A minibinder against an Xre/MbcA/ParS-like antitoxin domain

The starting design is a helical minibinder of 68 residues. It rests its third helix, the following loop and its fourth helix against the target, an antitoxin Xre/MbcA/ParS-like toxin-binding domain-containing protein from Terriglobales.

Target sequence: MLATSTFASADPALFNPQSGRLDASRIASEIQLPVSTIAEAIGKKAPSVRKHPDASSLQPELRRVYRIWVAIVELYAGNKKSARIFLNAPNKHLENQAPVEFIEGGDLKPLEALVEAMTTRQPA

Starting design: SREEKEREVREMVERLRAEGGTLAAALLARFGLEVYDAVKDAKSPDEVAALALAQLPPMSPETVRKLL

Predicted structure:
Amino acid sequence: MLATSTFASADPALFNPQSGRLDASRIASEIQLPVSTIAEAIGKKAPSVRKHPDASSLQPELRRVYRIWVAIVELYAGNKKSARIFLNAPNKHLENQAPVEFIEGGDLKPLEALVEAMTTRQPA
Amino acid sequence: SREEKEREVREMVERLRAEGGTLAAALLARFGLEVYDAVKDAKSPDEVAALALAQLPPMSPETVRKLL
Repeated sequence: MLATSTFASADPALFNPQSGRLDASRIASEIQLPVSTIAEAIGKKAPSVRKHPDASSLQPELRRVYRIWVAIVELYAGNKKSARIFLNAPNKHLENQAPVEFIEGGDLKPLEALVEAMTTRQPA
Repeated sequence: SREEKEREVREMVERLRAEGGTLAAALLARFGLEVYDAVKDAKSPDEVAALALAQLPPMSPETVRKLL
């Protein structure tokens, strides 16, 4: 529940207010990436995602992207500008590739592992 | 030289504090020599913080806050 609780309330702008579901276009806008990039990251075609950006079928993959975003934003105490810079900066723990390259390539696992390491290494 | 980098790091920390870049200043005060080459040309406190954290071992938000 910790991740879900923090996760669900961390960035309400990413949810469609009518459906209550994550919205791929809002995520794209917030992270400042093209919708086509988000579509590739979740394994869907961009026109389909643009037409139904909050579709139920997208939610499992959109939650992966949302979880990554929220964790990075929290690292910077809510400073989204720093979070976006981090996403575009070569990262030593990602073989000197930027996190955005993994989103663009549709391979979220290394970035998820990095984010999970950040959230699980805290003493009480 | 190491001594020159240490002086430049101290100067960067002072500028960052003056600009309100509390996180960036805290990171450089503690890890400045380790991250100097990555951050020396950064244009803003937000950029310093993001570039520094990209070079350091993963830290949780709570650990980051304790630096402040």

From the binder's third helix, A50 and L53 meet a hydrophobic patch formed by the target's L75, Y76, I85 and F86. Binder residues A54, L56 and S60 use their backbones to hydrogen-bond to target K92, H93 and M118, respectively. All structures and effects on binding are a model's predictions, presumably reasonable but unmeasured. Each mutant is made from, and compared with, the best design so far, called the incumbent.

The first mutant is L53I+L56F+P61K+K66R. L53 lies against the target's L75 and Y76, L56 bonds to its H93, P61 meets its E74 and L75, and K66 grazes its Q122 and P123. The mutant scores below the starting design. It cannot be placed reliably, so no contacts explain the loss.

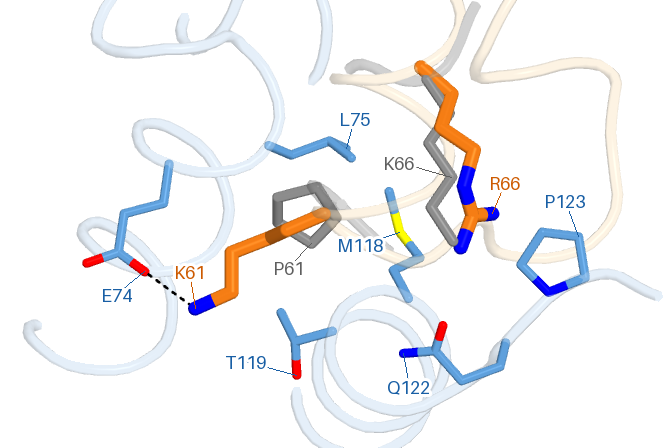
P61K+K66R near target E74, L75, Q122 and P123, with old side chains gray, new ones orange and target residues blue. Here and below, any dashes link polar atoms that lie close in one sampled model; the text follows the consensus of the predictions, so the two can differ.

L53M+A54G alters the leucine on target L75 and Y76 and the alanine against target N91. The modelled interaction is essentially unchanged, and the incumbent stays. Methionine keeps the leucine's partners, while glycine gives up N91 but retains the bond to target K92, which needs no side chain.

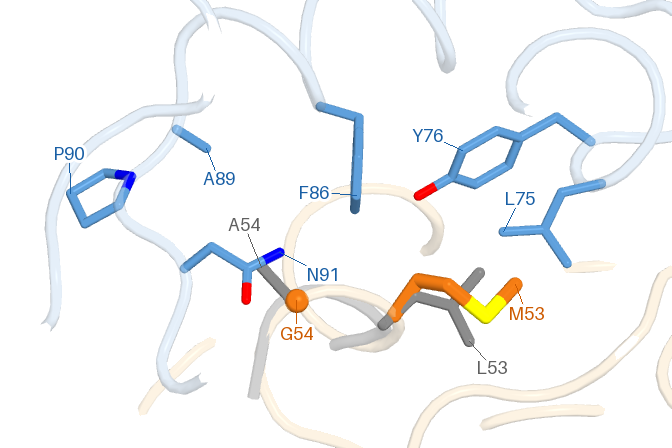
L53M+A54G beside target L75, Y76, F86 and N91.

In D46E+K66R, the old aspartate hydrogen-bonds to target N79 and S82, and the lysine skims the target's tail. The calculation favors the pair, which is carried forward. E46 leans on target K81 and makes a backbone hydrogen bond with target S82, while R66 has no lasting partner. The binder's A49 and A50 now engage target Y76, so better seating of the third helix may be the reason.

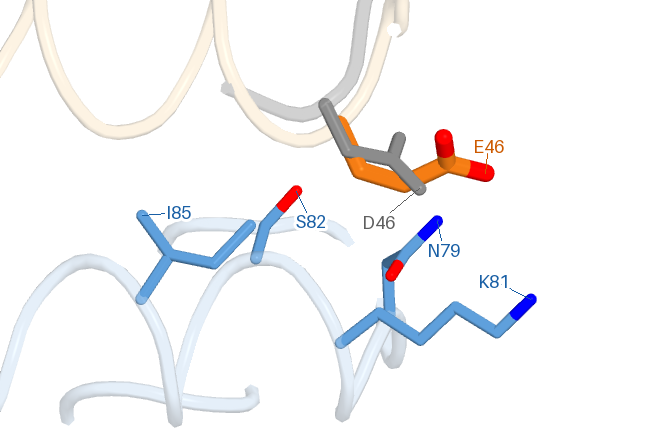
D46E among target N79, K81, S82 and I85.

A50W+L53I+A54E+V64F changes four residues facing the patch: A50 sits among target Y76, S82, I85 and F86, A54 touches target F86, and L53 and V64 share target L75. It scores far below the incumbent, with no dependable placement. Crowding where the two alanines stood is a plausible cause.

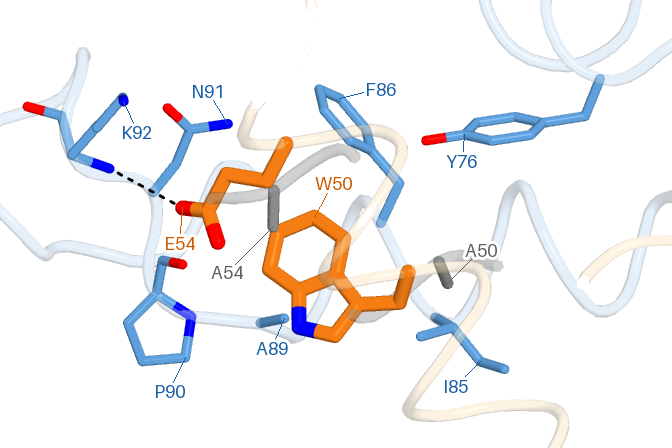
A50W+A54E beside target Y76, I85, F86 and N91.

Q55D+S60D replaces a glutamine that brushes target P90, K92 and H93 and a loop serine bonded to the backbone of target M118. The pair is computed to be strongly unfavorable. No clear binding mode emerges; negative charge near backbone carbonyls might be costly, but the contacts do not settle it.

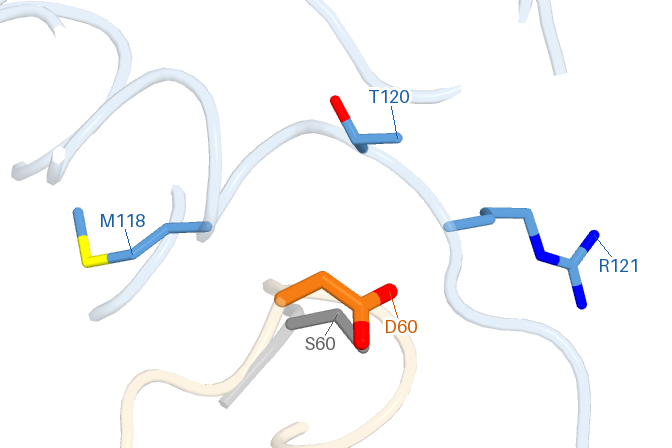
S60D near target M118, T120 and R121.

In L23V+A50Q+S60W, the second helix's L23 and the third's A50 both touch target Y76, and S60 bonds to target M118. The modelled interaction gets much weaker, and the binder's position becomes uncertain. Glutamine may be too long for the enclosed site at 50, though either companion could contribute.

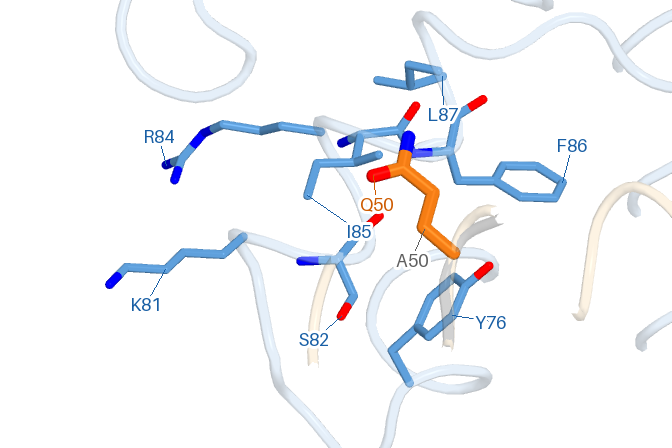
A50Q, overlaid on the earlier pose, among target Y76, S82, I85 and F86.

L56M+P61E+V64L+R65Q spans the loop and fourth helix, where L56 bonds to target H93, V64 touches target L75, and P61 and R65 meet target E74, the arginine by a salt bridge. The calculation strongly disfavors it and yields no trustworthy complex. Removing a positive charge while adding a negative one beside that target glutamate could be repulsive.

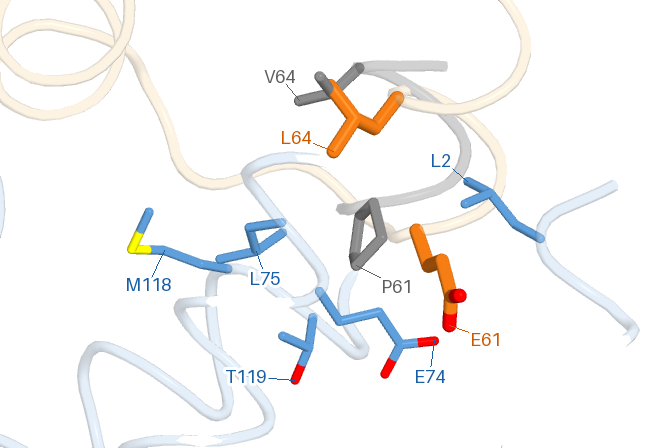
P61E+V64L near target E74, L75 and M118.

A50G+L51K+T63E changes the alanine enclosed by the patch, a leucine just reaching target A89, and a fourth-helix threonine with no regular partner. It scores far above the incumbent and replaces it. G50 keeps the backbone bond to target Y76, K51 stays peripheral, and E63 forms a salt bridge with target R121, although R65 loses its own. Binder A49 gains a backbone bond to target Y76, L53 reaches target F86, and Q55 bonds to the backbone of target P90. Glycine may let the helix settle closer, but its share cannot be separated.

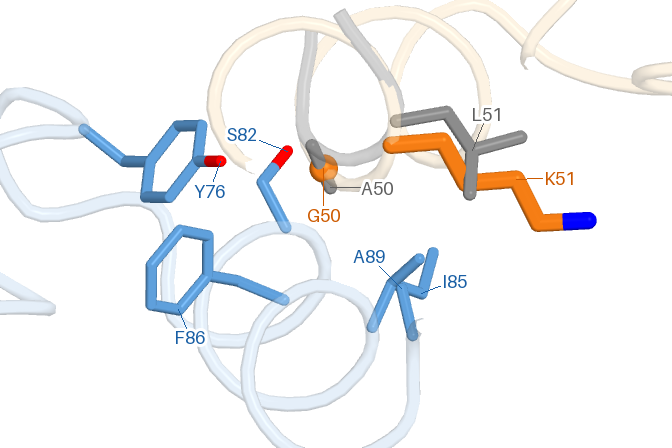
A50G+L51K beside target Y76, I85, F86 and A89.

Next comes E46R+E47F+L56I+P61D. The glutamates touch the target's K81, S82 and I85, L56 bonds to its H93, and P61 rests on its E74 and L75. The result is computed to be highly unfavorable, with no settled pose. Like charges may be to blame, as R46 would neighbor target K81 and D61 target E74.

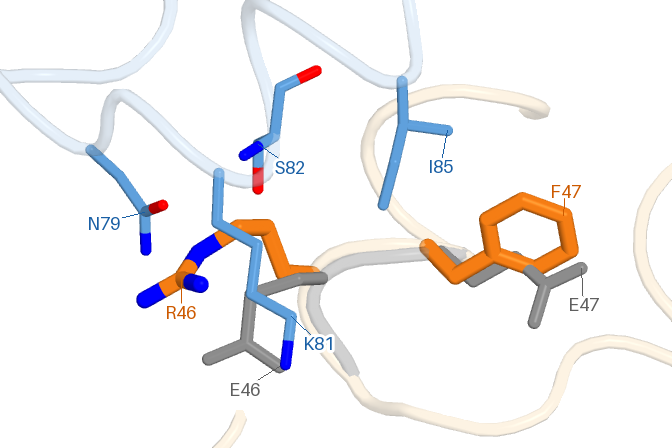
E46R+E47F, overlaid on the earlier pose, near target K81, S82 and I85.

E8V+L53M+A54G+E63Q revisits the pair facing target L75, Y76, F86 and N91, along with a first-helix glutamate outside the interface and the glutamate paired with target R121. The modelled interaction gets stronger, and all four substitutions are kept. M53 covers the same residues as leucine, G54 retains its backbone bond, and Q63 only brushes target R121. The salt bridge thus seems dispensable, but the contacts do not explain the gain, and L53M+A54G alone made little difference earlier.

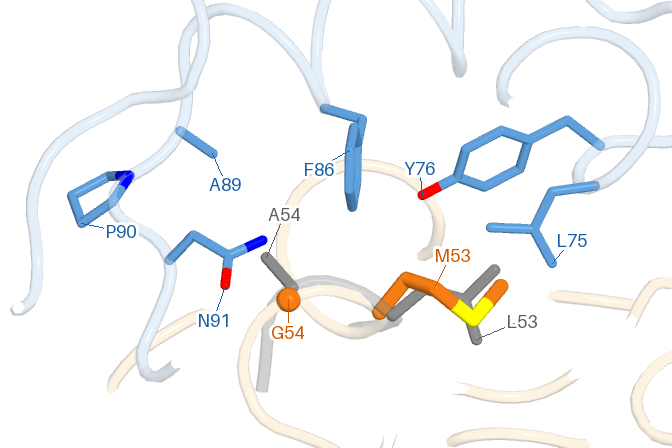
L53M+A54G beside target L75, Y76, F86 and N91.

In L23P+G50I+S60D, L23 touches target Y76, G50 lies lightly over the patch, and S60 now engages target R121. This mutant falls far below the incumbent. I50 contacts the patch and D60 forms a salt bridge with target R121, but the binder shifts, and its residues 23 and 49 lose target Y76. Isoleucine may wedge the third helix away, and proline may distort the second.

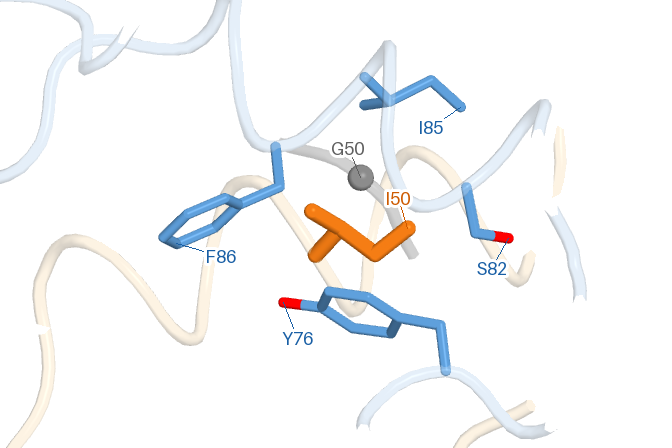
G50I among target Y76, S82, I85 and F86.

E46D+A49S alters the glutamate against target K81 and the alanine against target Y76. It scores about level with the incumbent and is not adopted. D46 recovers hydrogen bonds to target N79 and S82, and serine keeps alanine's contacts, suggesting that both sites accept conservative changes.

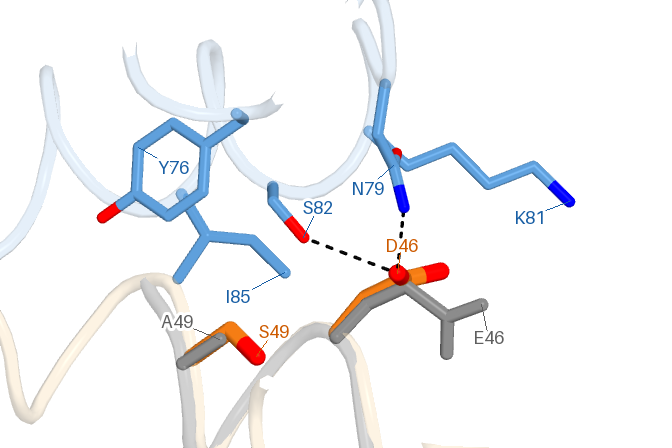
E46D+A49S near target Y76, N79, K81 and S82.

G50V+G54Q+P57N replaces the glycine over the patch, the glycine bonded to target K92, and a loop proline grazing target H93. It is heavily disfavored by the calculation, and its placement is unresolved. The added side chains probably obstruct the helix's close approach.

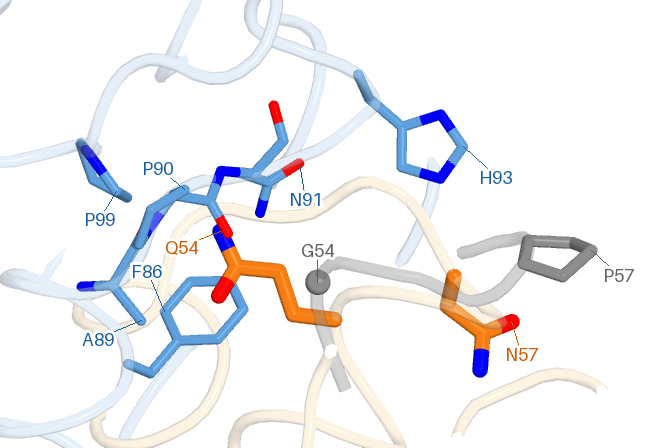
G54Q+P57N, overlaid on the earlier pose, near target F86, N91 and H93.

L23A+E47Q+M59S+Q63F changes the leucine on target Y76 and three residues in light contact with target I85, L75, M118 and R121. The modelled interaction weakens greatly. Q47 settles against target I85, but A23 and F63 lack steady partners, and in a shifted pose P58, P61 and V64 lose target A117, E74 and L75. Shortening L23 and M59 may remove hydrophobic support for the binding face.

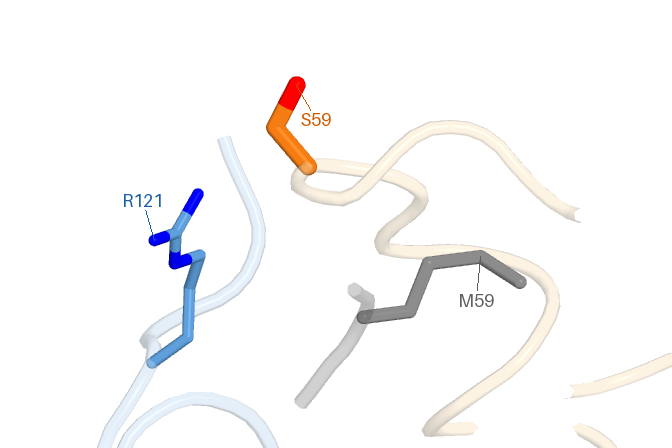
M59S near target R121, with the old binder overlaid on the new pose.

In M53F+G54A, the methionine covers target L75, Y76 and F86, and the glycine bonds to target K92. The pair scores far below the incumbent. Those contacts all persist, and A54 adds target F86 and N91, so the contacts alone give no explanation. Since earlier incumbents accommodate A54, suspicion falls on the rigid phenylalanine ring, alone or combined with the extra methyl group.

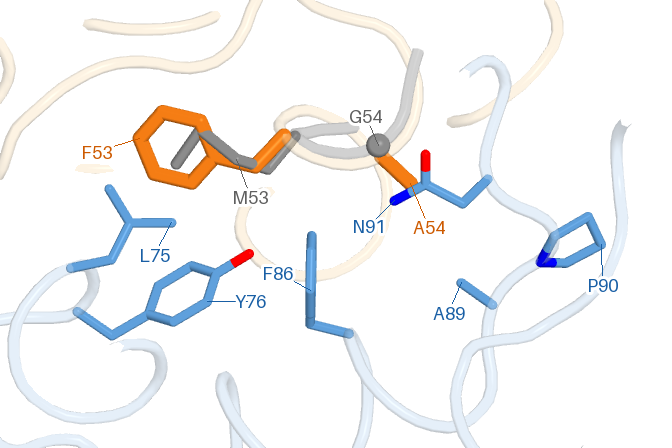
M53F+G54A beside target L75, Y76, F86 and N91.

A49F+P61N replaces the alanine held against target Y76 and the proline on target E74. It is computed to be very unfavorable, leaving no credible arrangement. Phenylalanine may not fit where alanine and serine do, and losing proline may alter the start of the fourth helix.

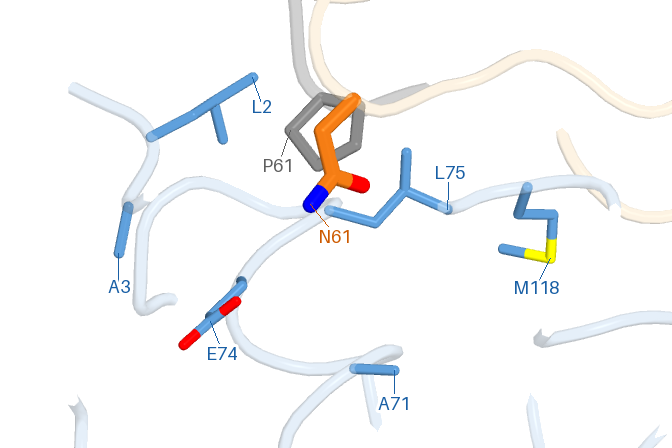
P61N near target E74, L75 and M118.

K51Y+G54V+P61L involves a lysine skimming target I85 and A89, the glycine bonded to target K92, and the proline on target E74. The calculation disfavors it by a wide margin and cannot position it with confidence. Branched valine could keep the two backbones too far apart to bond.

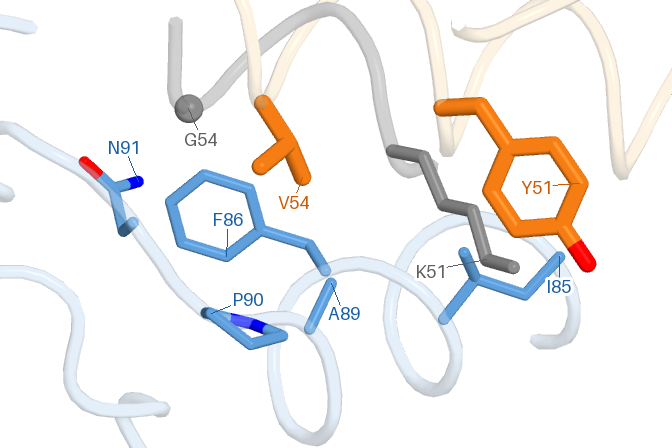
K51Y+G54V beside target I85, F86, A89 and N91.

In E47P+M53W+E62D, E47 grazes target I85, M53 lies on the patch, and E62 touches target P123. The modelled interaction becomes far weaker, with no well-defined complex. Tryptophan may overfill the site at 53, although proline could also disturb the third helix.

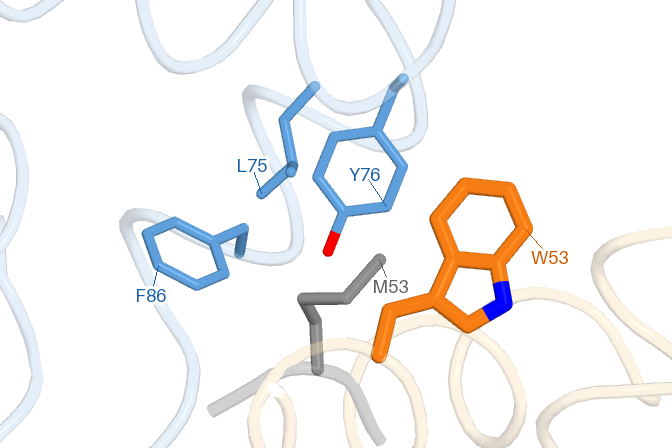
M53W, overlaid on the earlier pose, beside target L75, Y76 and F86.

E47D+P57A+P58A+E62Y changes the glutamates near target I85 and P123 and both loop prolines, of which P57 brushes target H93 and P58 rests against target H93 and A117. It scores far below the incumbent. Its pose is uncertain, perhaps because the prolines normally stiffen the loop into a shape that suits the target.

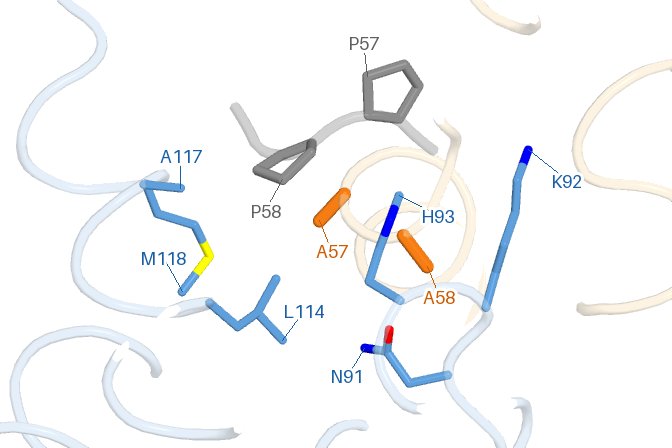
P57A+P58A, overlaid on the earlier pose, near target H93, L114, A117 and M118.

The best design overall is therefore the incumbent established by E8V+L53M+A54G+E63Q. It differs from the start by E8V+D46E+A50G+L51K+L53M+A54G+T63Q+K66R, scores far above it, and has a confidently predicted interface.

Final design: SREEKERVVREMVERLRAEGGTLAAALLARFGLEVYDAVKDAKSPEEVAGKAMGQLPPMSPEQVRRLL

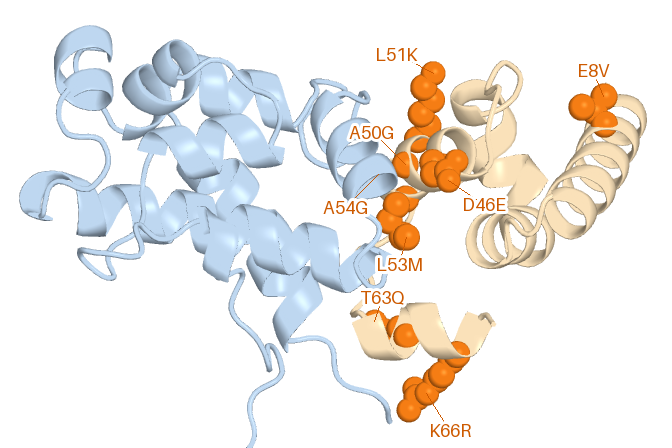
The whole final complex, with the target pale blue, the binder pale orange and side chains that differ from the start as orange spheres.

Against this target, the predictions favor a helix lying close along the patch around target Y76 and F86. That calls for small binder residues: alanine or serine at 49, and glycine or at most alanine at 50 and 54. Position 53 suits leucine or methionine, flanked by aliphatic L23 and V64 on target Y76 and L75. Hydrogen bonds involving backbone atoms tie binder positions 49, 54, 55, 56 and 60 to target Y76, K92, P90, H93 and R121. The favored designs also keep either acidic residue at 46, beside target K81, and prolines at 57, 58 and 61.

The predictions argue against bulky or branched residues at 49, 50 and 54, aromatic rings at 53, a shortened side chain at 23, and like charges beside target E74 or K81. Because every mutant combines substitutions, these preferences are inferred from recurring patterns. Taken together, they favor a close fit of the backbone over added side-chain contacts or salt bridges.